The target is competence protein ComJ from Stenotrophomonas.

Target sequence: MSIVEMNIHISYAQLCVFSSNLDHPFNQWSERHVSQGFSWRDCSVSFRTLLEEGRCVVRAYVDEPIPSLGVDVVRAFKVPFVTTDGHIEIGSVIDTVPLQLAPGDYVLQVELLWASPDIQQANVRLNKGAGQLDILRADGSIERDGALDAVAVAAL

Starting minibinder: NEEFKEIFEEMYQAVEEIEEEHPQNKRIKYQINEFKRDLKRLYFRYDDDDDDDDDEEGYRFFRKLMRAFPVVLSILQREIEIEEENQ

Computed backbone of the complex, before any changes:
Amino acid sequence: MSIVEMNIHISYAQLCVFSSNLDHPFNQWSERHVSQGFSWRDCSVSFRTLLEEGRCVVRAYVDEPIPSLGVDVVRAFKVPFVTTDGHIEIGSVIDTVPLQLAPGDYVLQVELLWASPDIQQANVRLNKGAGQLDILRADGSIERDGALDAVAVAAL
Amino acid sequence: NEEFKEIFEEMYQAVEEIEEEHPQNKRIKYQINEFKRDLKRLYFRYDDDDDDDDDEEGYRFFRKLMRAFPVVLSILQREIEIEEENQ
């Protein structure tokens, strides 16, 4: 159980969580990925952030109890996430921080909010278990209705 | 080192060519400027940490660029497609 804080420079409106062992860890984005707010495959997911570019404070919670979503959370998502060796990275396309987990199946919950008017915050909650893709909270930029696309193609 | 600089220049030239092909597309220009800022941020981190010319530092920097560039190209291609749809 642990809490880790990171400062990430966001680029291209993406916060990414992925296995370090992937040669091509980032994903292409379809129209549905953009409207649903994430592009997901088993070992790599990217979430559309509140700002296209800028500072983001990331708080990673590993096997910590998950509270109810605060009223200040702007977007929130839940996806399954798998790590075979426990080595993952969290960050943007050019700015990532490594994190070591116990290997296995996780449910990843990401909550996007504002730390201050110019600085985003992302809570990245990783808990052992099984889950499904879900949009827990959407703002006006996220289309909640319709089937979620669970098929990301790696950007090569 | 020289290999890294050559690859850096090729990436820069590739995005410059796309910008020249789409001179009035503000979204493409914005995305290319964002990539140039990312390159500058990566270069300054590498230059500041380059006191002892460690090959390991150069490899990490190069790996970050090689992972990032396909994403940048994919984003630019999407903006080109949007431009074509709006014509």

All structures and binding effects here are predictions from computer models of the interface, not measurements.

What happens to affinity for the target when R27P, Y30R and K64E are introduced into the binder?

Result: Predicted affinity falls, so the starting sequence remains the working design. In binder helix 2, Pro27 loses the salt bridge that Arg27 makes to target Glu52, and proline may also strain the helix. Arg30 finds no lasting contact, while Glu64, like the lysine before it, only grazes target Ile94.

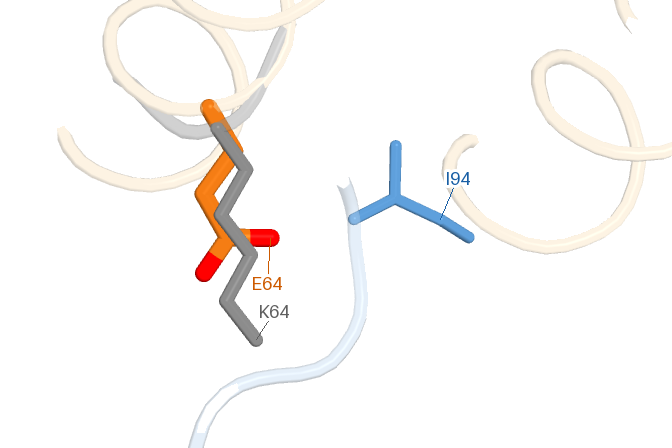
K64E beside target Ile94, with the old side chain gray, the new one orange and the target's residues blue. Only one of the repeated predictions is pictured each time, with dashes for its possible hydrogen bonds; the text follows the consensus of the predictions, so the two can differ.

How does predicted affinity change with R27K, Q31L and E34M?

Result: It rises, and this mutant becomes the working design. Binder Lys27 keeps the salt bridge to target Glu52, and Leu31 rests against target Tyr12, which glutamine only brushed. Binder Glu34 sits close to the like charges of target Glu52 and Glu53; Met34 gives up its hydrogen bond to the Tyr12 backbone but covers that patch without a charge. Less repulsion and more nonpolar contact probably help, though no replacement is tested alone.

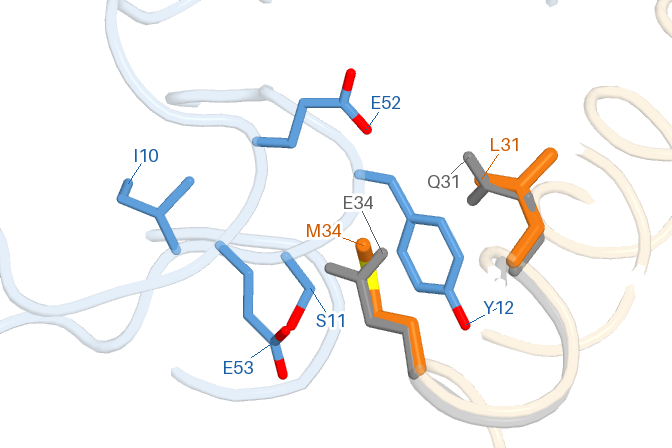
E34M and Q31L near target Ser11, Tyr12, Glu52 and Glu53.

Suppose K27N, D38T and R78L were introduced. What would happen to binding?

Result: Probably little change, and the working design stays. Binder Asn27 drops the salt bridge to target Glu52. Thr38 loses a hydrogen bond to target Ser11 but removes a negative charge near Glu53. In binder helix 3, Leu78 settles against target Trp29 and Ser30, so gains and losses may cancel.

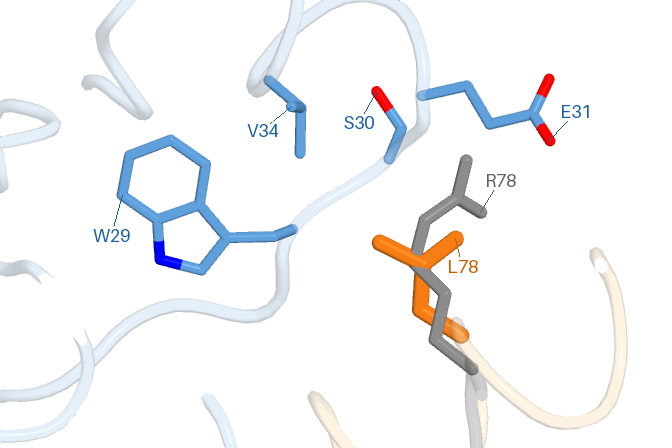
R78L with target Trp29, Ser30, Glu31 and Val34.

What do F35Y, L42Y and R78W do to affinity for the target?

Result: They lower it sharply in the prediction and are discarded. Binder Tyr35 keeps the backbone hydrogen bond to target Tyr12, and Trp78 gains contact with target Glu31 and Val34. However, Tyr42 loses leucine's contact with target Ile94, and binder Leu31 and Asp38 lose their holds on target Tyr12 and Ser11. The larger rings may disturb the fit.

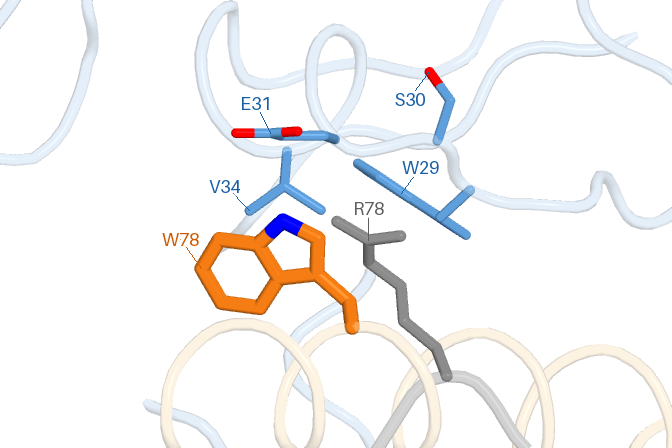
R78W with target Trp29, Ser30, Glu31 and Val34.

What binding outcome is expected from K27A, L42Y and A68D, relative to the working design?

Result: Binding is likely much impaired, and the mutant is dropped. No reliable bound arrangement emerges, so contacts cannot explain the loss. Plausibly, binder Asp68 puts a charge beside the nonpolar target Val93 and Ile94, while Tyr42 again replaces a leucine that fits there.

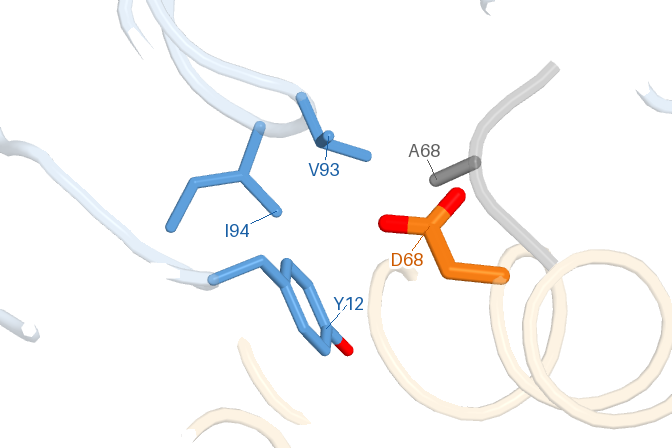
A68D with target Tyr12, Val93 and Ile94.

How are M34N, R41S and R78W predicted to affect complex formation?

Result: It is strongly disfavoured, and the working design stands. Binder Asn34 only skims target Tyr12 and Glu53, where methionine lies snugly, and Ser41 loses arginine's contact with target His9 and Ile94. Trp78 reaches target Val34, but that apparently cannot offset the two shortened side chains in helix 2.

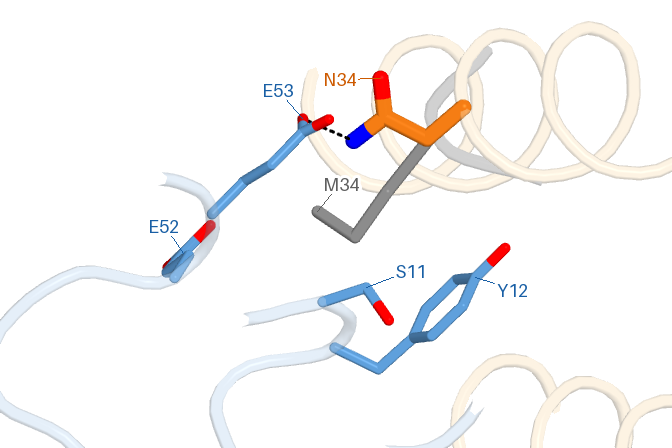
M34N with target Ser11, Tyr12, Glu52 and Glu53.

What happens to affinity when L42A, R67S and I75S are introduced?

Result: Predicted affinity falls steeply, and none is kept. Binder Ala42 no longer reaches target Ile94, and Ser75 leaves target Tyr12. Ser67 gives up arginine's close contact with target Phe18, Pro25 and Phe26 and its salt bridge to Glu89. The binder shifts position, probably because several supports shrink at once.

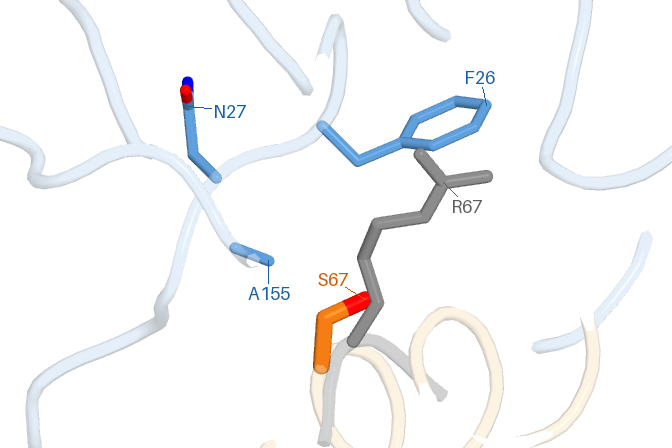
R67S near target Phe26, Asn27 and Ala155, with the old binder laid onto the new pose.

How does predicted affinity respond to R67N, I75L and R78L?

Result: It holds steady, so the working design is unchanged. Binder Asn67 loses the salt bridge to target Glu89 but still lies against Pro25 and Phe26. Leu75 touches target Tyr12 and Trp29, and Leu78 also meets Trp29. These gains may balance contacts lost by binder Lys27, Leu31 and Met34.

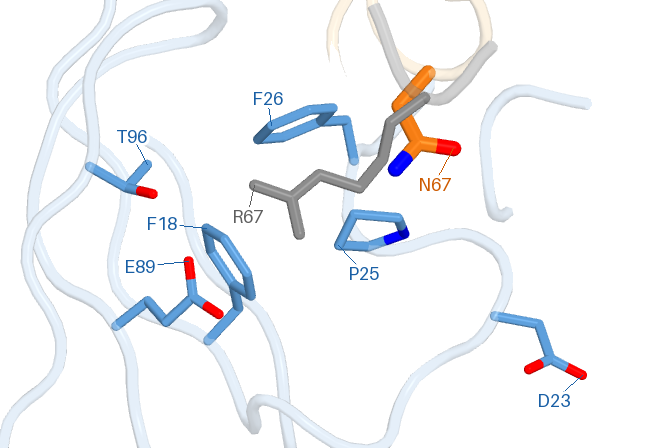
R67N with target Phe18, Pro25, Phe26 and Glu89.

Suppose the binder carried R37M, L42I and R78H. How would it bind?

Result: Probably far more weakly, and the mutant is set aside. Binder Met37 cannot make arginine's salt bridge to target Glu53, and His78 finds no stable partner. Even Ile42, an isomer of leucine, loses target Ile94, suggesting that shape matters here as well as hydrophobicity.

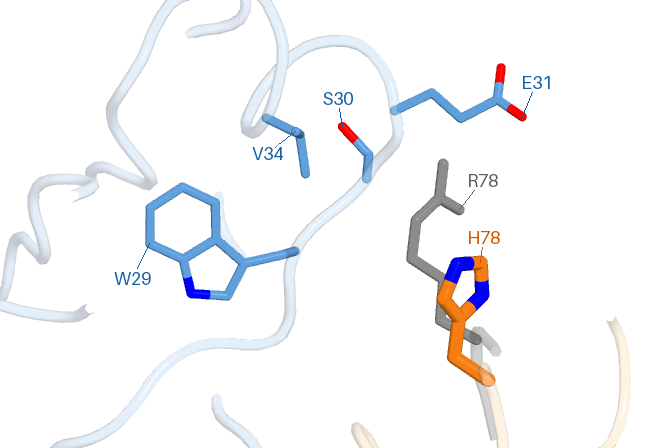
R78H with target Trp29, Ser30, Glu31 and Val34.

What do M34I, R41S and P70N do to affinity?

Result: They lower predicted affinity greatly and are not carried forward. Branched Ile34 in the binder keeps target Tyr12 and Glu53 but misses Ser11 and Glu52. Ser41 again lets go of target His9 and Ile94, and Asn70 retains target Leu156 but not Ala155. Since R41S recurs, the cost of isoleucine itself is unclear.

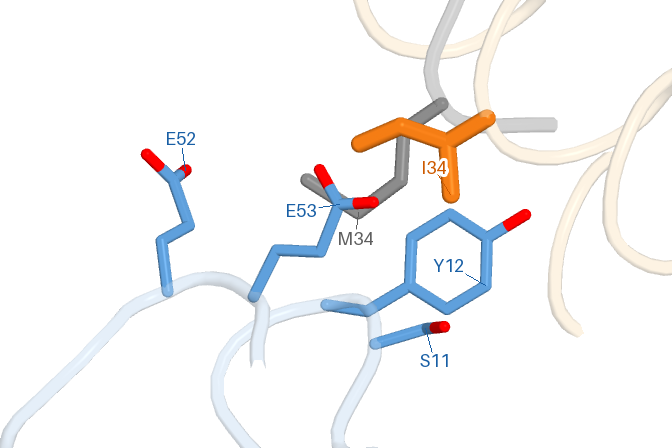
M34I with target Ser11, Tyr12, Glu52 and Glu53.

Relative to the working design, what is expected of P70A, I75L and I80V?

Result: Binding is likely improved, and this mutant becomes the working design. Binder Ala70 keeps target Leu156, Leu75 keeps target Tyr12, and Val80 lies off the interface. Alanine and leucine suit a helix better than proline and isoleucine, so helix 3 may sit more comfortably. New hydrogen bonds join binder Asp38 to target Tyr12, and binder Arg45 and Arg67 to the backbones of target Ile94 and Leu22, although the salt bridges from binder Lys27 and Arg67 lapse.

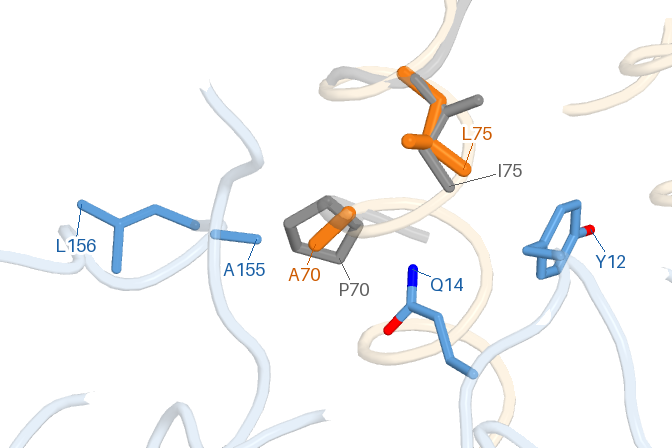
P70A and I75L with target Tyr12, Gln14, Ala155 and Leu156.

What is predicted for complex formation with R45E, D51A and R67N?

Result: It is essentially unaffected, and the working design stays. Binder Glu45 loses both the salt bridge to target Asp95 and the hydrogen bond to Ile94, so these seem dispensable. Asn67 still rests on target Pro25 and Phe26, and Ala51 lies in a binder loop without target contact.

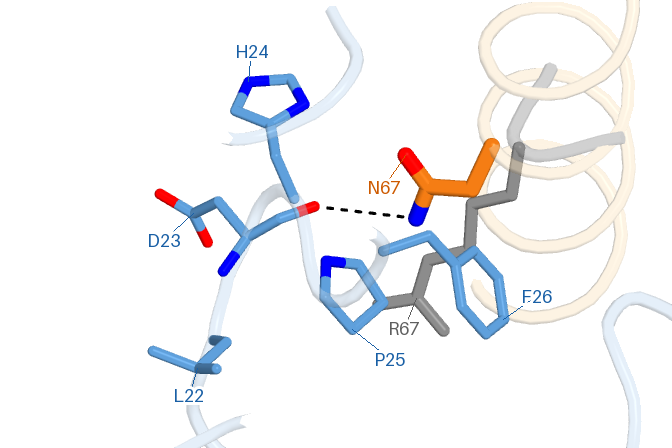
R67N with target Leu22, Pro25 and Phe26.

What happens to affinity when V15A, V71A and E81D are introduced?

Result: Predicted affinity holds steady, and they are not adopted. Binder positions 15 and 81 do not engage the target. Ala71 loses target Tyr12 but keeps Phe26 and Val93, so a smaller nonpolar side chain appears sufficient.

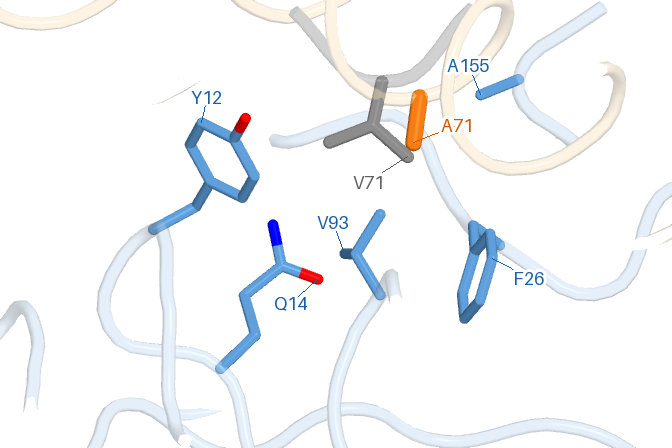
V71A with target Tyr12, Phe26 and Val93.

What change in predicted affinity follows M34N, D38Y and R41S?

Result: It falls heavily, leaving the working design in place. Binder Asn34 does hydrogen-bond to target Tyr12 and Glu53, but Tyr38 forfeits aspartate's bonds to target Ser11 and Tyr12. Ser41 loses target His9 and Ile94, and binder Leu42 and Arg45 lose their contacts too, as though this stretch of helix 2 were loosening.

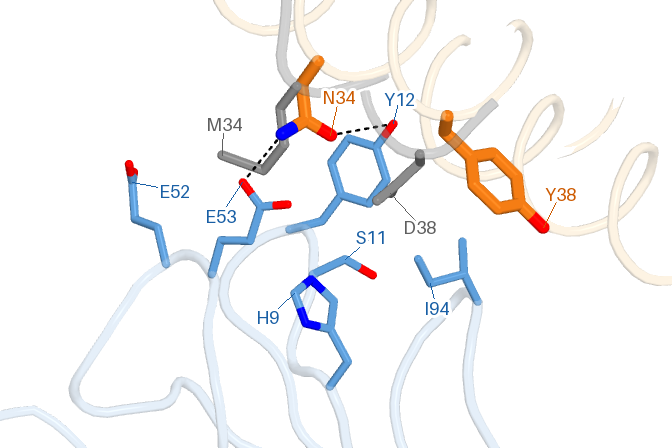
M34N and D38Y with target His9, Ser11, Tyr12, Glu53 and Ile94.

Suppose E20K, Y30E and F62Y were introduced. What would binding do?

Result: It would probably change very little, and the mutant is not kept. Binder positions 20 and 62 have no lasting target contact, and Glu30 loses only tyrosine's glancing touch on target Glu52. Binder Lys27 regains its salt bridge to Glu52 without evident benefit.

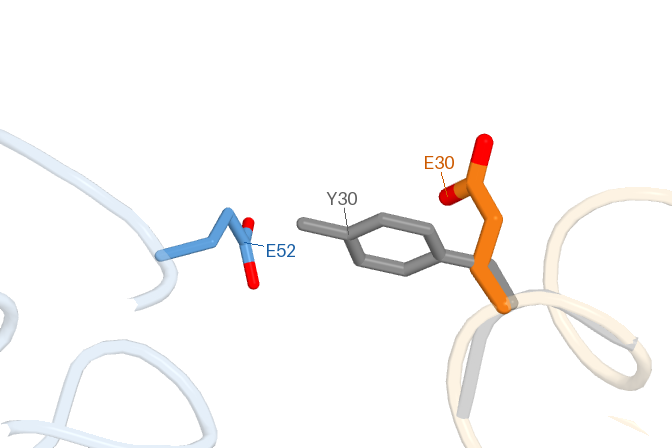
Y30E near target Glu52.

What do F35W, A70S and L75I do to affinity?

Result: They lower it in the prediction, so the working design stands. Binder Trp35 and Ile75 both maintain contact with target Tyr12, but polar Ser70 only grazes target Leu156. The hydrogen bonds that arrived with P70A, I75L and I80V disappear, consistent with a subtly altered fit.

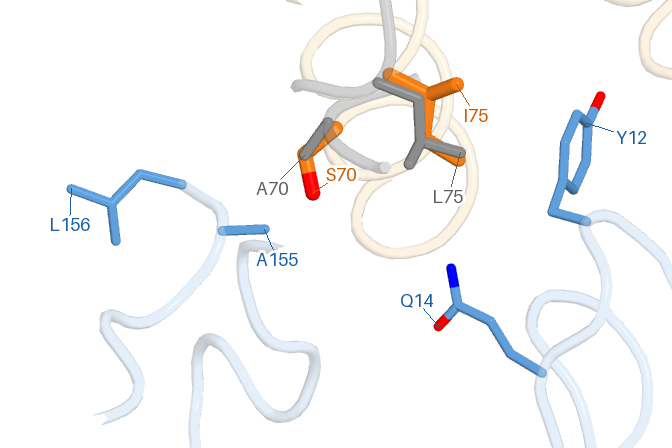
L75I and A70S with target Tyr12, Gln14, Ala155 and Leu156.

What outcome is expected from R41Y, R63I and R67E, compared with the working design?

Result: Binding is likely severely impaired, and all are discarded. The model finds no dependable complex, so any explanation is tentative. The binder loses the arginine that holds target His9 and Ile94, and Glu67 brings a negative charge near target Asp23. Arg63 has only slight contact with target Leu22 to lose.

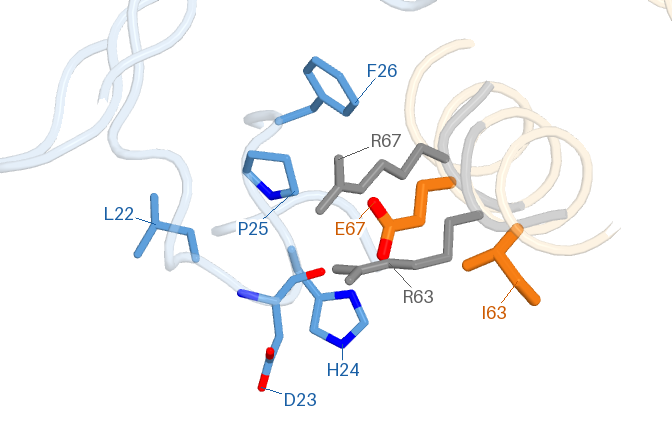
R67E and R63I with target Leu22, Asp23, Pro25 and Phe26.

How are Y30R, F62Y and R67N predicted to affect complex formation?

Result: They leave it about the same and are not adopted. Binder Arg30 forms a salt bridge with target Glu52, and Tyr62 stays off the interface. Asn67 keeps target Pro25 and Phe26 and hydrogen-bonds to the Asp23 backbone. Binder Leu31, Phe35 and Val71 lose contact with target Tyr12, perhaps cancelling these gains.

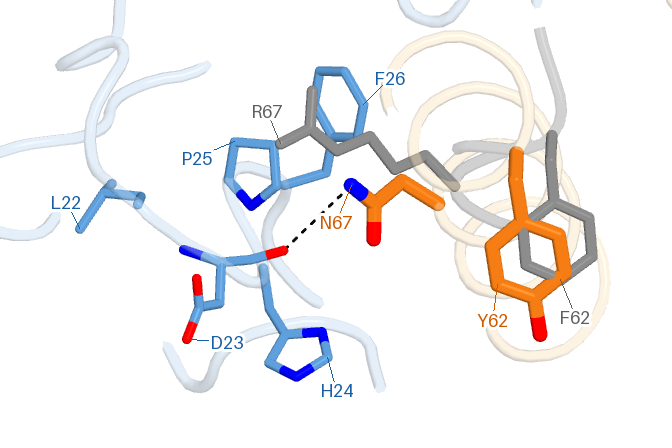
R67N and F62Y with target Leu22, Asp23, Pro25 and Phe26.

The best design carries R27K, Q31L, E34M, P70A, I75L and I80V. It is predicted to bind far better than the start, with a confidently modelled interface.

Final sequence: NEEFKEIFEEMYQAVEEIEEEHPQNKKIKYLINMFKRDLKRLYFRYDDDDDDDDDEEGYRFFRKLMRAFAVVLSLLQREVEIEEENQ

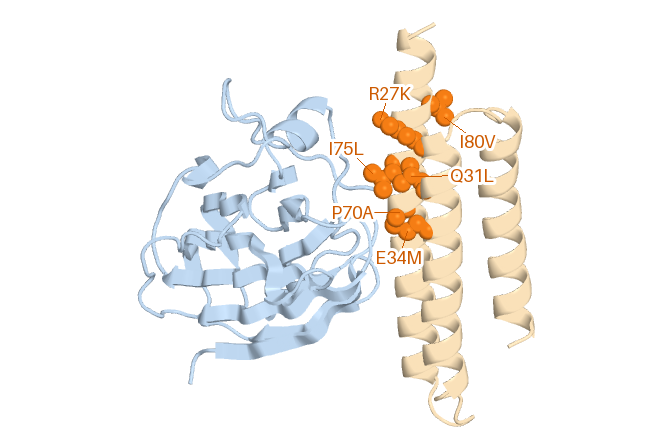
The final complex, with the target pale blue, the binder pale orange and side chains that differ from the start as orange spheres.

The predictions favour a binder that surrounds target Tyr12 with nonpolar side chains: Leu31 and Met34 from helix 2, and Val71, Val72 and Leu75 from helix 3. Binder position 34 seems best long and uncharged beside target Glu53, which pairs with binder Arg37. Binder Asp38 adds hydrogen bonds to target Ser11 and Tyr12, though threonine is tolerated.

They also favour binder Arg41 against target His9 and Ile94, and Leu42 against Ile94. Every mutant altering either fares far worse, albeit always with other replacements. Binder position 67 accepts arginine or asparagine over target Pro25 and Phe26, and position 70 does best as alanine beside target Leu156. The salt bridges from binder positions 27 and 45 appear optional.

The choices to avoid, judging from these combined replacements, are an acid at binder position 67 or 68, serine at 67 or 75, polar residues at 70, and aromatic rings at 38, 41, 42 or 78.